# Substitutions in a minibinder against a DUF1667 protein

The target is a DUF1667 domain-containing protein from Spirochaetota.

Target sequence: MSEMICITCPLGCHLSIQRISETEISVTGNRCSRGETYAKEELLFPKRVVTTTCRAVGLPAGAQAASLYAPRRVPVRTADAFPKEKIPELLKLAANLEVTLPVRRGEVLVRDALGTGIDLVATRTISCGEPS

Starting binder: GKREIIHYLEPGIYMLKDARENSKSKNFRKIMNKIINQLKIMISLAKNGKYSKTRSLIKKLKKKLKKMSKKSIGSLSDVLMQYVPLLDEILEL

Computed backbone of the complex, before any changes:
């Protein structure tokens, strides 16, 4: 039996969770269906797409011709659903990654991340200094 | 400079939008929208030179996200805990 806090509303229900099978759990303690849905979505799916940011480097010095978007972070995601058990390590990798601008949407930043066969890719094109 | 806050907040909004689009959970999406709206307010304040107010709101947001993250699991916990270091980086500007 597992416990978690529902955060879907201000009540903060304490959920008691019992796994019945790999595809079924029992949730109690929720005061509305949103708590049960939240628990099922987080516990029954073994993989999920991960989104985060990485540090941007290579910004041109004093670039007055730079676009209004001269971001210090690059938004990134896994190209496919990523194994849940490896997500903490992936987030640590991303936190230490430096992405050299410019970058294009879909560009592979880490190939075969953590041996999963799943790439980490940029979700936005960032053309440092380019007007848009 | 003080306008650097905007350059960190805007990519952070994109991260939250990406998280929102990748989730089928209505509750998760609602939480992402609430945070995004708060960040848009902060960006507007920063654009109007209200940096002290913006920094105060960032400190409040960080505390809320840390508390919420400790009470959550899965995708929500992952997103929230990633955002806290970003806010810390901004506060050190």
């Amino acid at each position: 039996m597992s416990e978690m806090i529902c955060i879907t509303c201000p009540l903060g229900c304490h959920l008691s969770i019992q796994r019945i099978s790999e595809t079924e759990i029992s949730v109690t303690g929720n005061r509305c269906s949103r708590g049960e849905t939240y628990a099922k979505e987080e516990l029954l799916f073994p993989k999920r797409v991960v989104t985060t940011t990485c540090r941007a480097v290579g910004l041109p010095a004093g670039a007055q011709a730079a676009s209004l978007y001269a971001p210090r972070r690059v938004p990134v995601r896994t190209a496919d659903a990523f194994p849940k058990e490896k997500i903490p390590e992936l987030l640590k990798l991303a936190a230490n990654l430096e992405v050299t601008l410019p970058v294009r949407r879909g560009e592979v930043l880490v190939r075969d991340a953590l041996g999963t066969g799943i790439d980490l890719v940029a979700t936005r094109t960032i053309s440092c200094g380019e007007p848009s | 400079g003080k306008r650097e806050i905007i350059h960190y907040l805007e990519p952070g909004i994109y991260m939250l939008k990406d998280a929102r689009e990748n989730s089928k959970s209505k509750n998760f999406r609602k939480i992402m929208n609430k945070i995004i709206n708060q960040l848009k307010i902060m960006i507007s304040l920063a654009k109007n030179g209200k940096y002290s107010k913006t920094r105060s709101l960032i400190k409040k947001l960080k505390k809320k996200l840390k508390k919420m993250s400790k009470k959550s699991i899965g995708s929500l916990s992952d997103v929230l805990m990633q955002y806290v270091p970003l806010l810390d980086e901004i506060l050190e500007l």

All structures and outcomes here come from computational prediction, and none from laboratory measurement.

## Round 1: S75H

The binder's Ser75, in helix 4, hydrogen-bonds to target Arg48 and, through its backbone, to Glu42. With histidine there, computed binding holds steady, so the starting design remains the parent, the best design so far. His75 only grazes these residues and their neighbors, while binder Tyr14 gains a hydrogen bond to target Arg124, which may compensate.

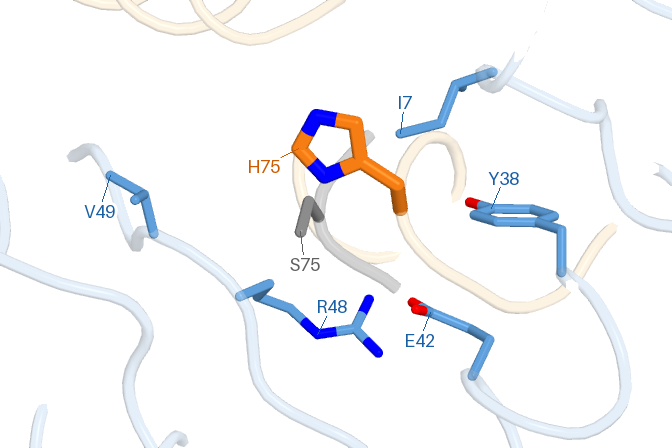
S75H beside target Glu42, Arg48 and Val49, with the old side chain gray, the new one orange and target residues blue. Throughout, dashed lines are the polar contacts of just the one model drawn; the text goes by what most predictions agree on, which may be fewer bonds.

## Round 2: Y8N

Tyr8, in the binder's helix 1, lies against target Arg72 and Arg73. Computed binding goes down, and the variant cannot be placed reliably. An aromatic ring can offer arginine a broad stacking surface that asparagine probably cannot replace.

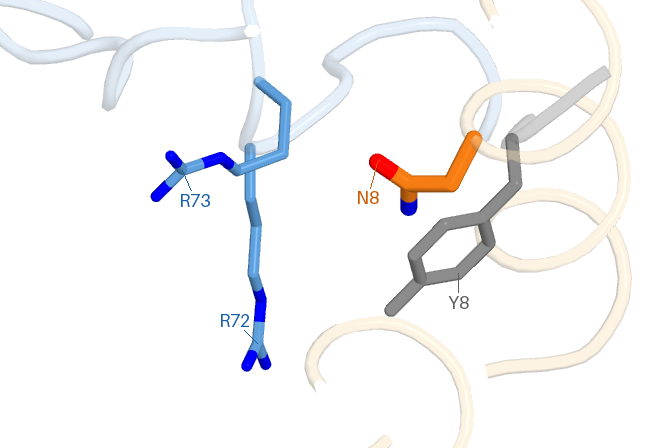
Y8N with target Arg72 and Arg73.

## Round 3: Y8A and E89D

Binder Tyr8 covers target Arg72 and Arg73, while Glu89 in helix 4 forms salt bridges with target Arg55 and Arg73. The pair lowers computed binding and leaves the pose uncertain. Losing the ring or shortening the acid's reach could each be responsible.

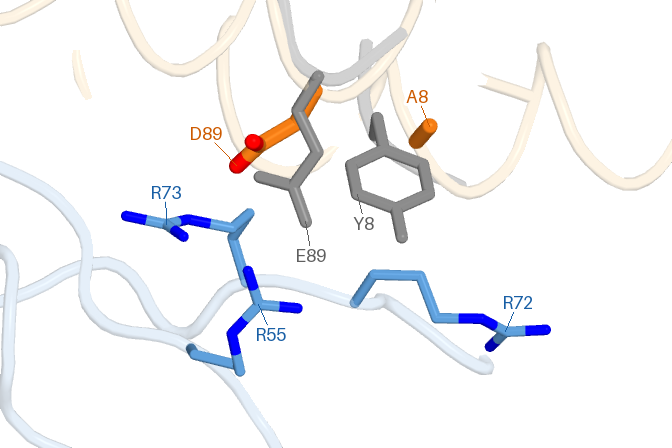
Y8A and E89D, laid onto the parent's pose, with target Arg55, Arg72 and Arg73.

## Round 4: A19Q and S25R

Binder Ala19 just brushes target Thr51, and loop residue Ser25 has no consistent partner. Computed binding hardly moves, and neither substitution is kept. Gln19 hydrogen-bonds to target Thr51 and the Val49 backbone, and Arg25 reaches target Ile7. Binder Asp18, however, loses its hydrogen bond to target Thr123, so gains and losses may cancel.

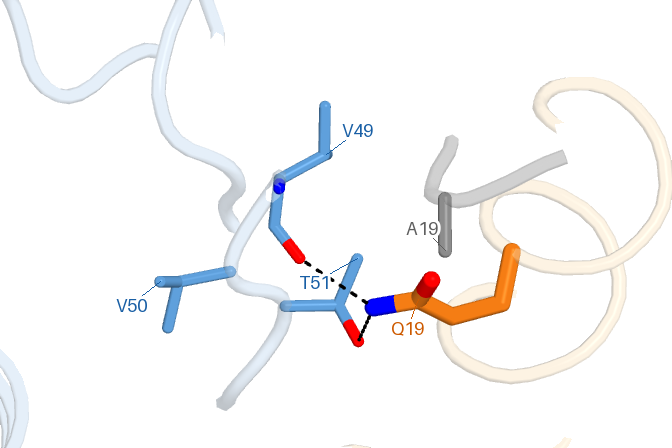
A19Q with target Val49, Val50 and Thr51.

## Round 5: D78N

The binder's Asp78, in helix 4, forms a salt bridge with target Arg48. Asparagine sends computed binding down, with no dependable pose. Since it keeps the size but removes the charge, the salt bridge probably matters.

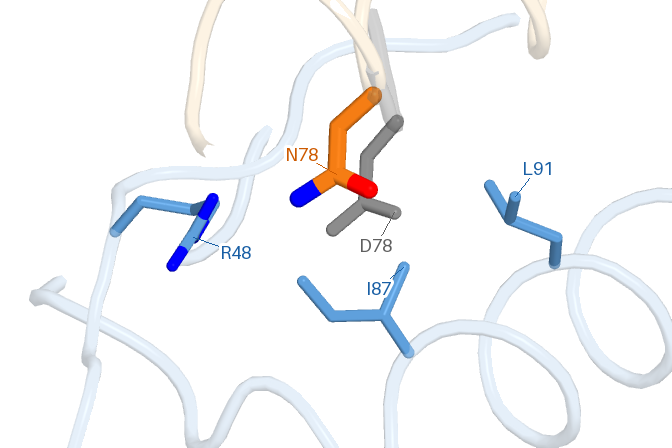
D78N with target Arg48, Ile87 and Leu91.

## Round 6: K24R and L86I

Neither the binder's loop residue Lys24 nor its helix 4 residue Leu86 touches the target consistently. Computed binding drops, and the placement becomes doubtful. The contacts offer no explanation, and the two effects cannot be separated.

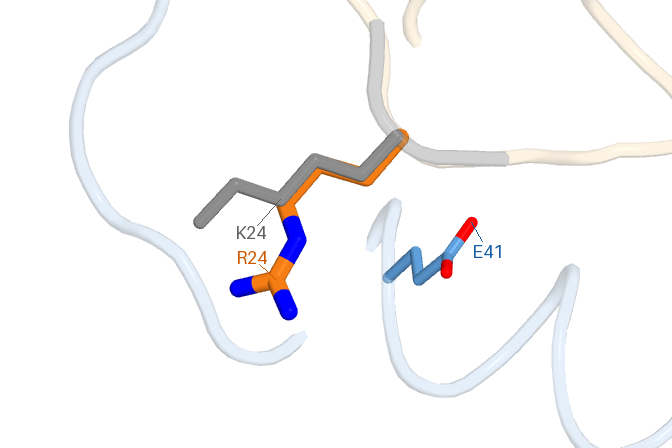
K24R, laid onto the parent's pose, near target Glu41.

## Round 7: L76A

Leu76, in the binder's helix 4, has no lasting target contact. Trimming it to alanine lowers computed binding and yields no trustworthy pose. No lost contact accounts for this, though the leucine may help support the binder's own fold.

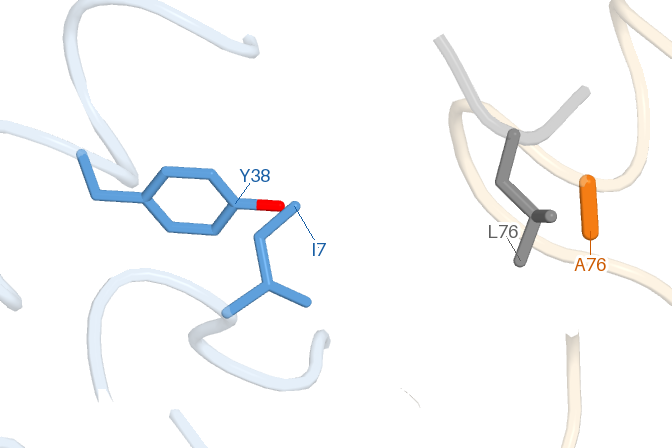
L76A near target Ile7 and Tyr38.

## Round 8: S75K

Binder Ser75 hydrogen-bonds to target Arg48 and, by its backbone, to Glu42. Computed binding goes down with lysine, and the pose is unreliable. Histidine was tolerated, so a full positive charge beside Arg48 is a likelier problem than added bulk.

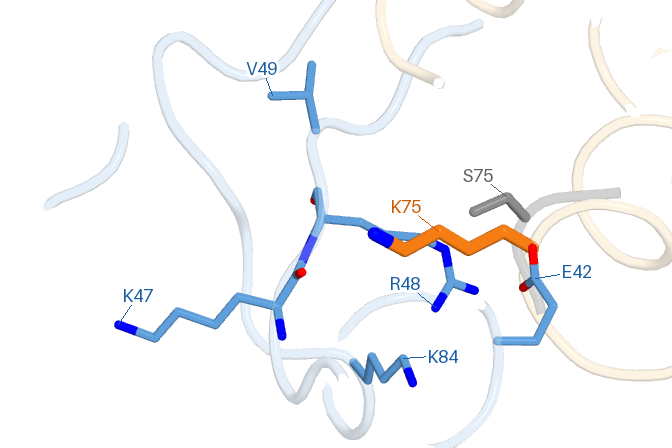
S75K, laid onto the parent's pose, with target Glu42, Lys47, Arg48 and Lys84.

## Round 9: I6P and Y14W

In the binder's helix 1, Ile6 has no regular target contact, and Tyr14 rests on target Pro75 and Arg124. Computed binding goes up, and this variant becomes the parent. Trp14 keeps those partners and adds target Pro71 and Ile126, while Pro6 stays out of contact and binder Tyr8 leaves target Arg73. The larger ring plausibly covers this mostly nonpolar patch better, although this round cannot divide the credit.

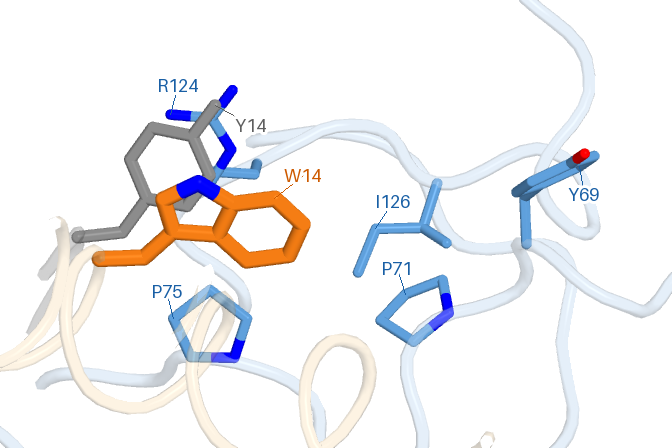
Y14W with target Pro71, Pro75, Arg124 and Ile126.

## Round 10: M15V

In the new parent, Met15 of helix 1 lies across target strand residues Thr52 and Thr53. Computed binding stays about level, and methionine is retained. Val15 meets target Thr51, Thr52 and Pro75 as the pose shifts. Several contacts elsewhere disappear, but a new salt bridge from binder Asp78 to target Lys84 may help offset them.

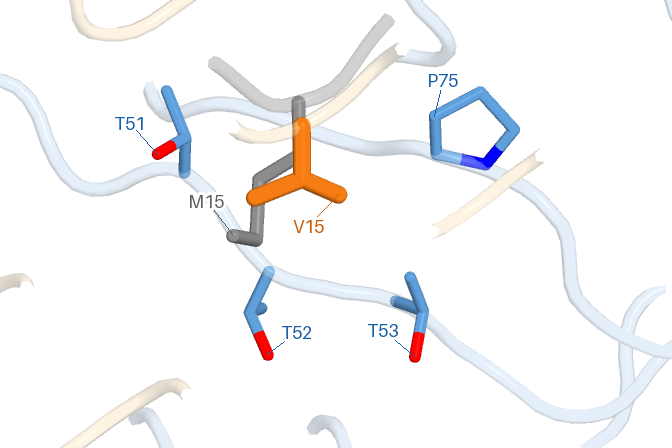
M15V with target Thr51, Thr52, Thr53 and Pro75.

## Round 11: S25D

The binder's loop residue Ser25 skims target Glu41. Aspartate makes little difference to computed binding and is not adopted. It finds no stable partner, suggesting that this position contributes little.

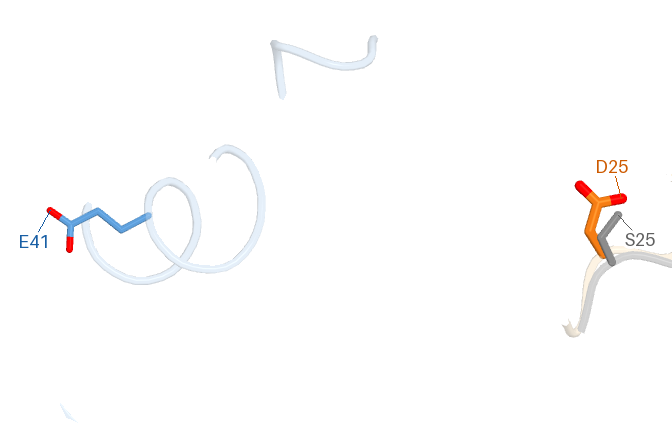
S25D near target Glu41.

## Round 12: H7N

Binder His7 sits against target Leu68, Tyr69, Ala70 and Arg72, hydrogen-bonding to the Leu68 backbone and pairing backbone to backbone with Arg72. Computed binding rises, so Asn7 joins the parent. It preserves those hydrogen bonds and adds one to the target's Ala70 backbone, while binder Tyr8 regains target Arg73. A compact amide seems to match this exposed backbone better than a ring does.

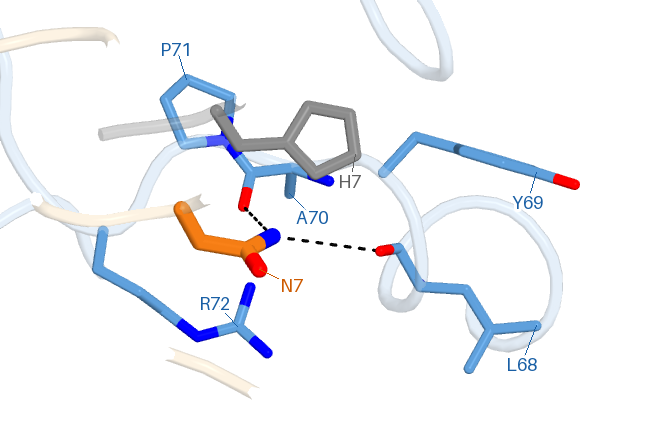
H7N with target Leu68, Tyr69, Ala70 and Arg72.

## Round 13: M15R

Binder Met15 now spans target Thr51, Thr52 and Thr53. With arginine, computed binding goes down. Arg15 touches the same threonines and even hydrogen-bonds to the Thr51 backbone, but that may not repay the cost of partly burying a charge.

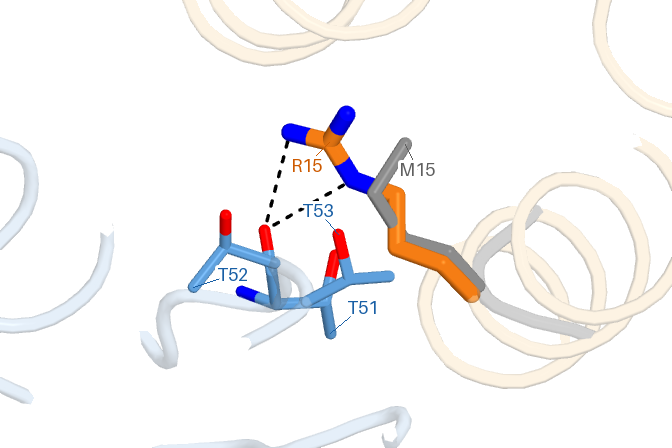
M15R with target Thr51, Thr52 and Thr53.

## Round 14: N22S

Asn22, in the binder's helix 1, makes glancing contact with target Val49, Thr51 and Arg77. Computed binding is essentially unchanged, and the parent stands. Ser22 has no persistent contact, so those light touches probably add little.

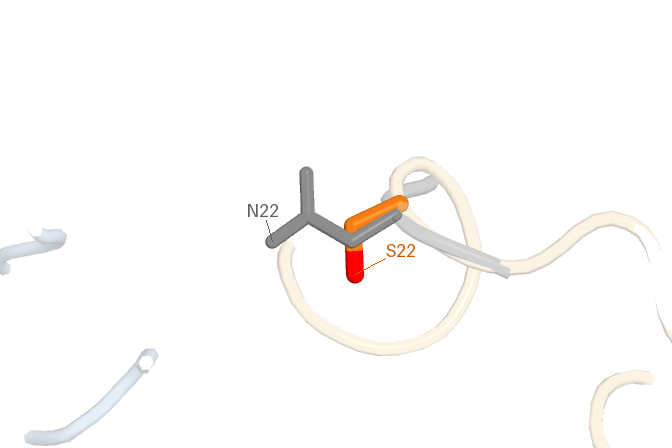
N22S, with the old binder laid onto the new pose and no target residue close enough to draw.

## Round 15: W14Y

Binder Trp14 contacts target Pro71, Pro75, Arg124 and Pro131. Restoring tyrosine lowers computed binding, so tryptophan stays. Tyr14 reaches only Pro75 and Arg124. Because Pro6 is still present, this isolates the benefit of tryptophan, which likely comes from its broader ring.

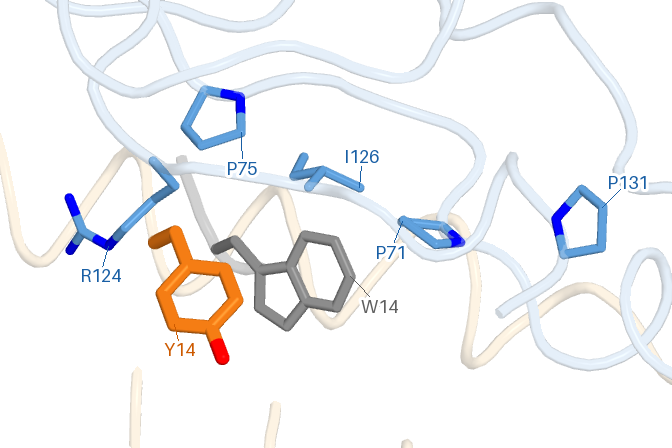
W14Y with target Pro71, Pro75, Arg124, Ile126 and Pro131.

## Round 16: L86Q

In the current parent, Leu86 of helix 4 leans on target Arg73. Computed binding goes up sharply, and Gln86 is carried forward. It keeps the Arg73 contact and hydrogen-bonds to target Thr53, while binder Asp78 gains contact with target Ile87. Glutamine probably suits this polar spot because its amide can pair with a hydroxyl, which neither leucine nor isoleucine can do.

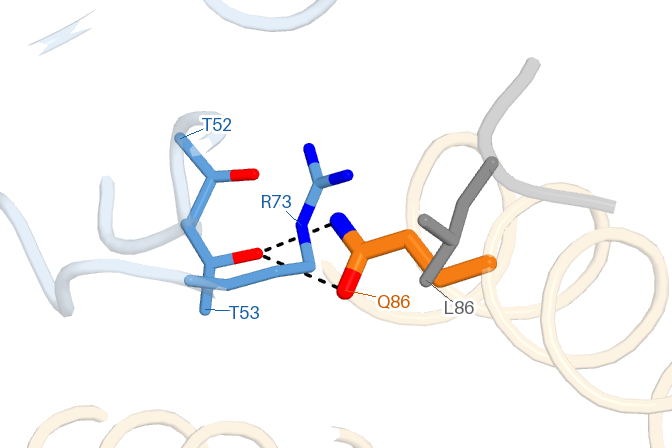
L86Q with target Thr52, Thr53 and Arg73.

## Round 17: R3H

Arg3, near the start of the binder's helix 1, has no steady partner on the target. Histidine leaves computed binding about where it was, and the parent is unchanged. His3 also makes no lasting contact, as expected for a position outside the interface.

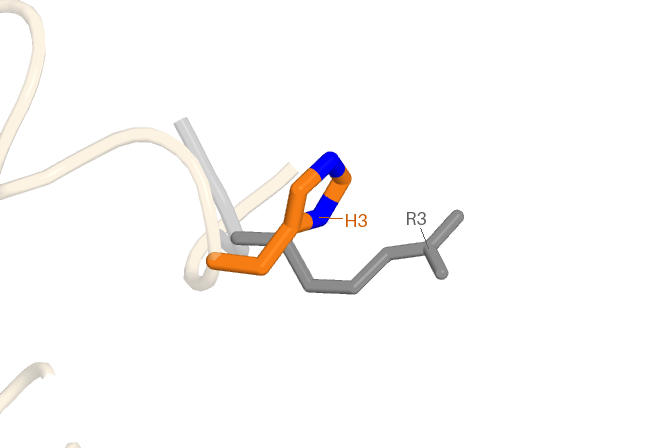
R3H, with no target residue close enough to draw.

## Round 18: M15V

Binder Met15 lies along target Thr51, Thr52 and Thr53, in a parent that now carries Asn7 and Gln86. Computed binding falls steeply, and the substitution is dropped. As in round 10, the pose shifts and Val15 touches target Pro75 instead of Thr53. This time binder Asn7 loses close contact with target Ala70, and Asp18 with target Thr123. The same substitution was neutral earlier, so the refined interface may be less able to absorb a shift.

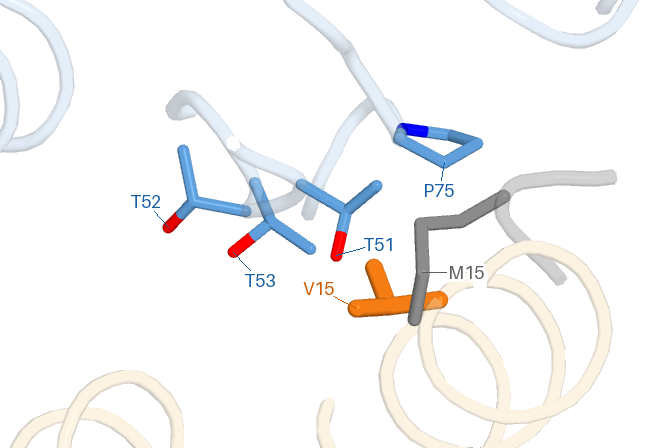
M15V with target Thr51, Thr52, Thr53 and Pro75.

## The final design

The best design is the round 16 variant, carrying I6P, H7N, Y14W and L86Q. Its computed binding is far above that of the starting binder, and its interface is predicted with confidence.

Final binder: GKREIPNYLEPGIWMLKDARENSKSKNFRKIMNKIINQLKIMISLAKNGKYSKTRSLIKKLKKKLKKMSKKSIGSLSDVLMQYVPQLDEILEL

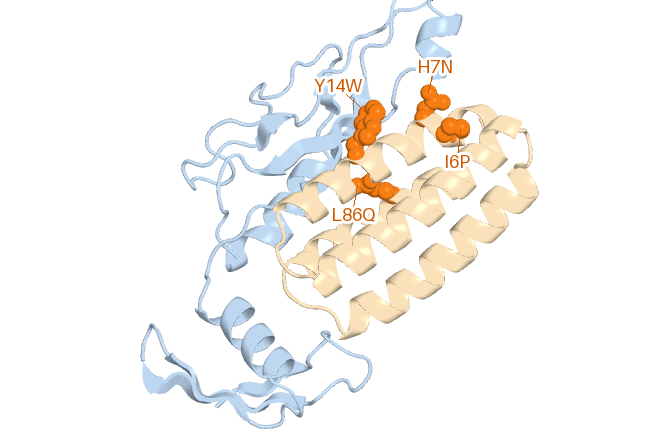
The whole final complex, with the target pale blue, the binder pale orange and side chains that differ from the start as orange spheres.

## What this target wants

Along the binder's helix 1, the predictions favor a small amide at position 7 for the target's Leu68 and Ala70 backbone, and tyrosine at 8 against target Arg72. They favor tryptophan at 14 over target Pro71, Pro75 and Arg124, and a long, uncharged methionine at 15 across target Thr51 to Thr53. Along helix 4, they favor a negative charge at 78 for target Arg48 and glutamine at 86 for target Thr53.

The modelled interface also holds salt bridges from binder Glu4 to target Arg72 and from Glu89 to target Arg73, plus hydrogen bonds from binder Asp18 to target Thr123 and from Gln82 to target Thr52. None of these binder residues is varied alone, so their importance is less certain.

The predictions argue against shrinking binder Tyr8, Trp14 or Leu76, neutralizing Asp78, placing lysine at 75 or arginine at 15, and using valine at 15 in the refined interface. Binder positions 3, 22 and 25 tolerate the substitutions tried, with no predicted gain.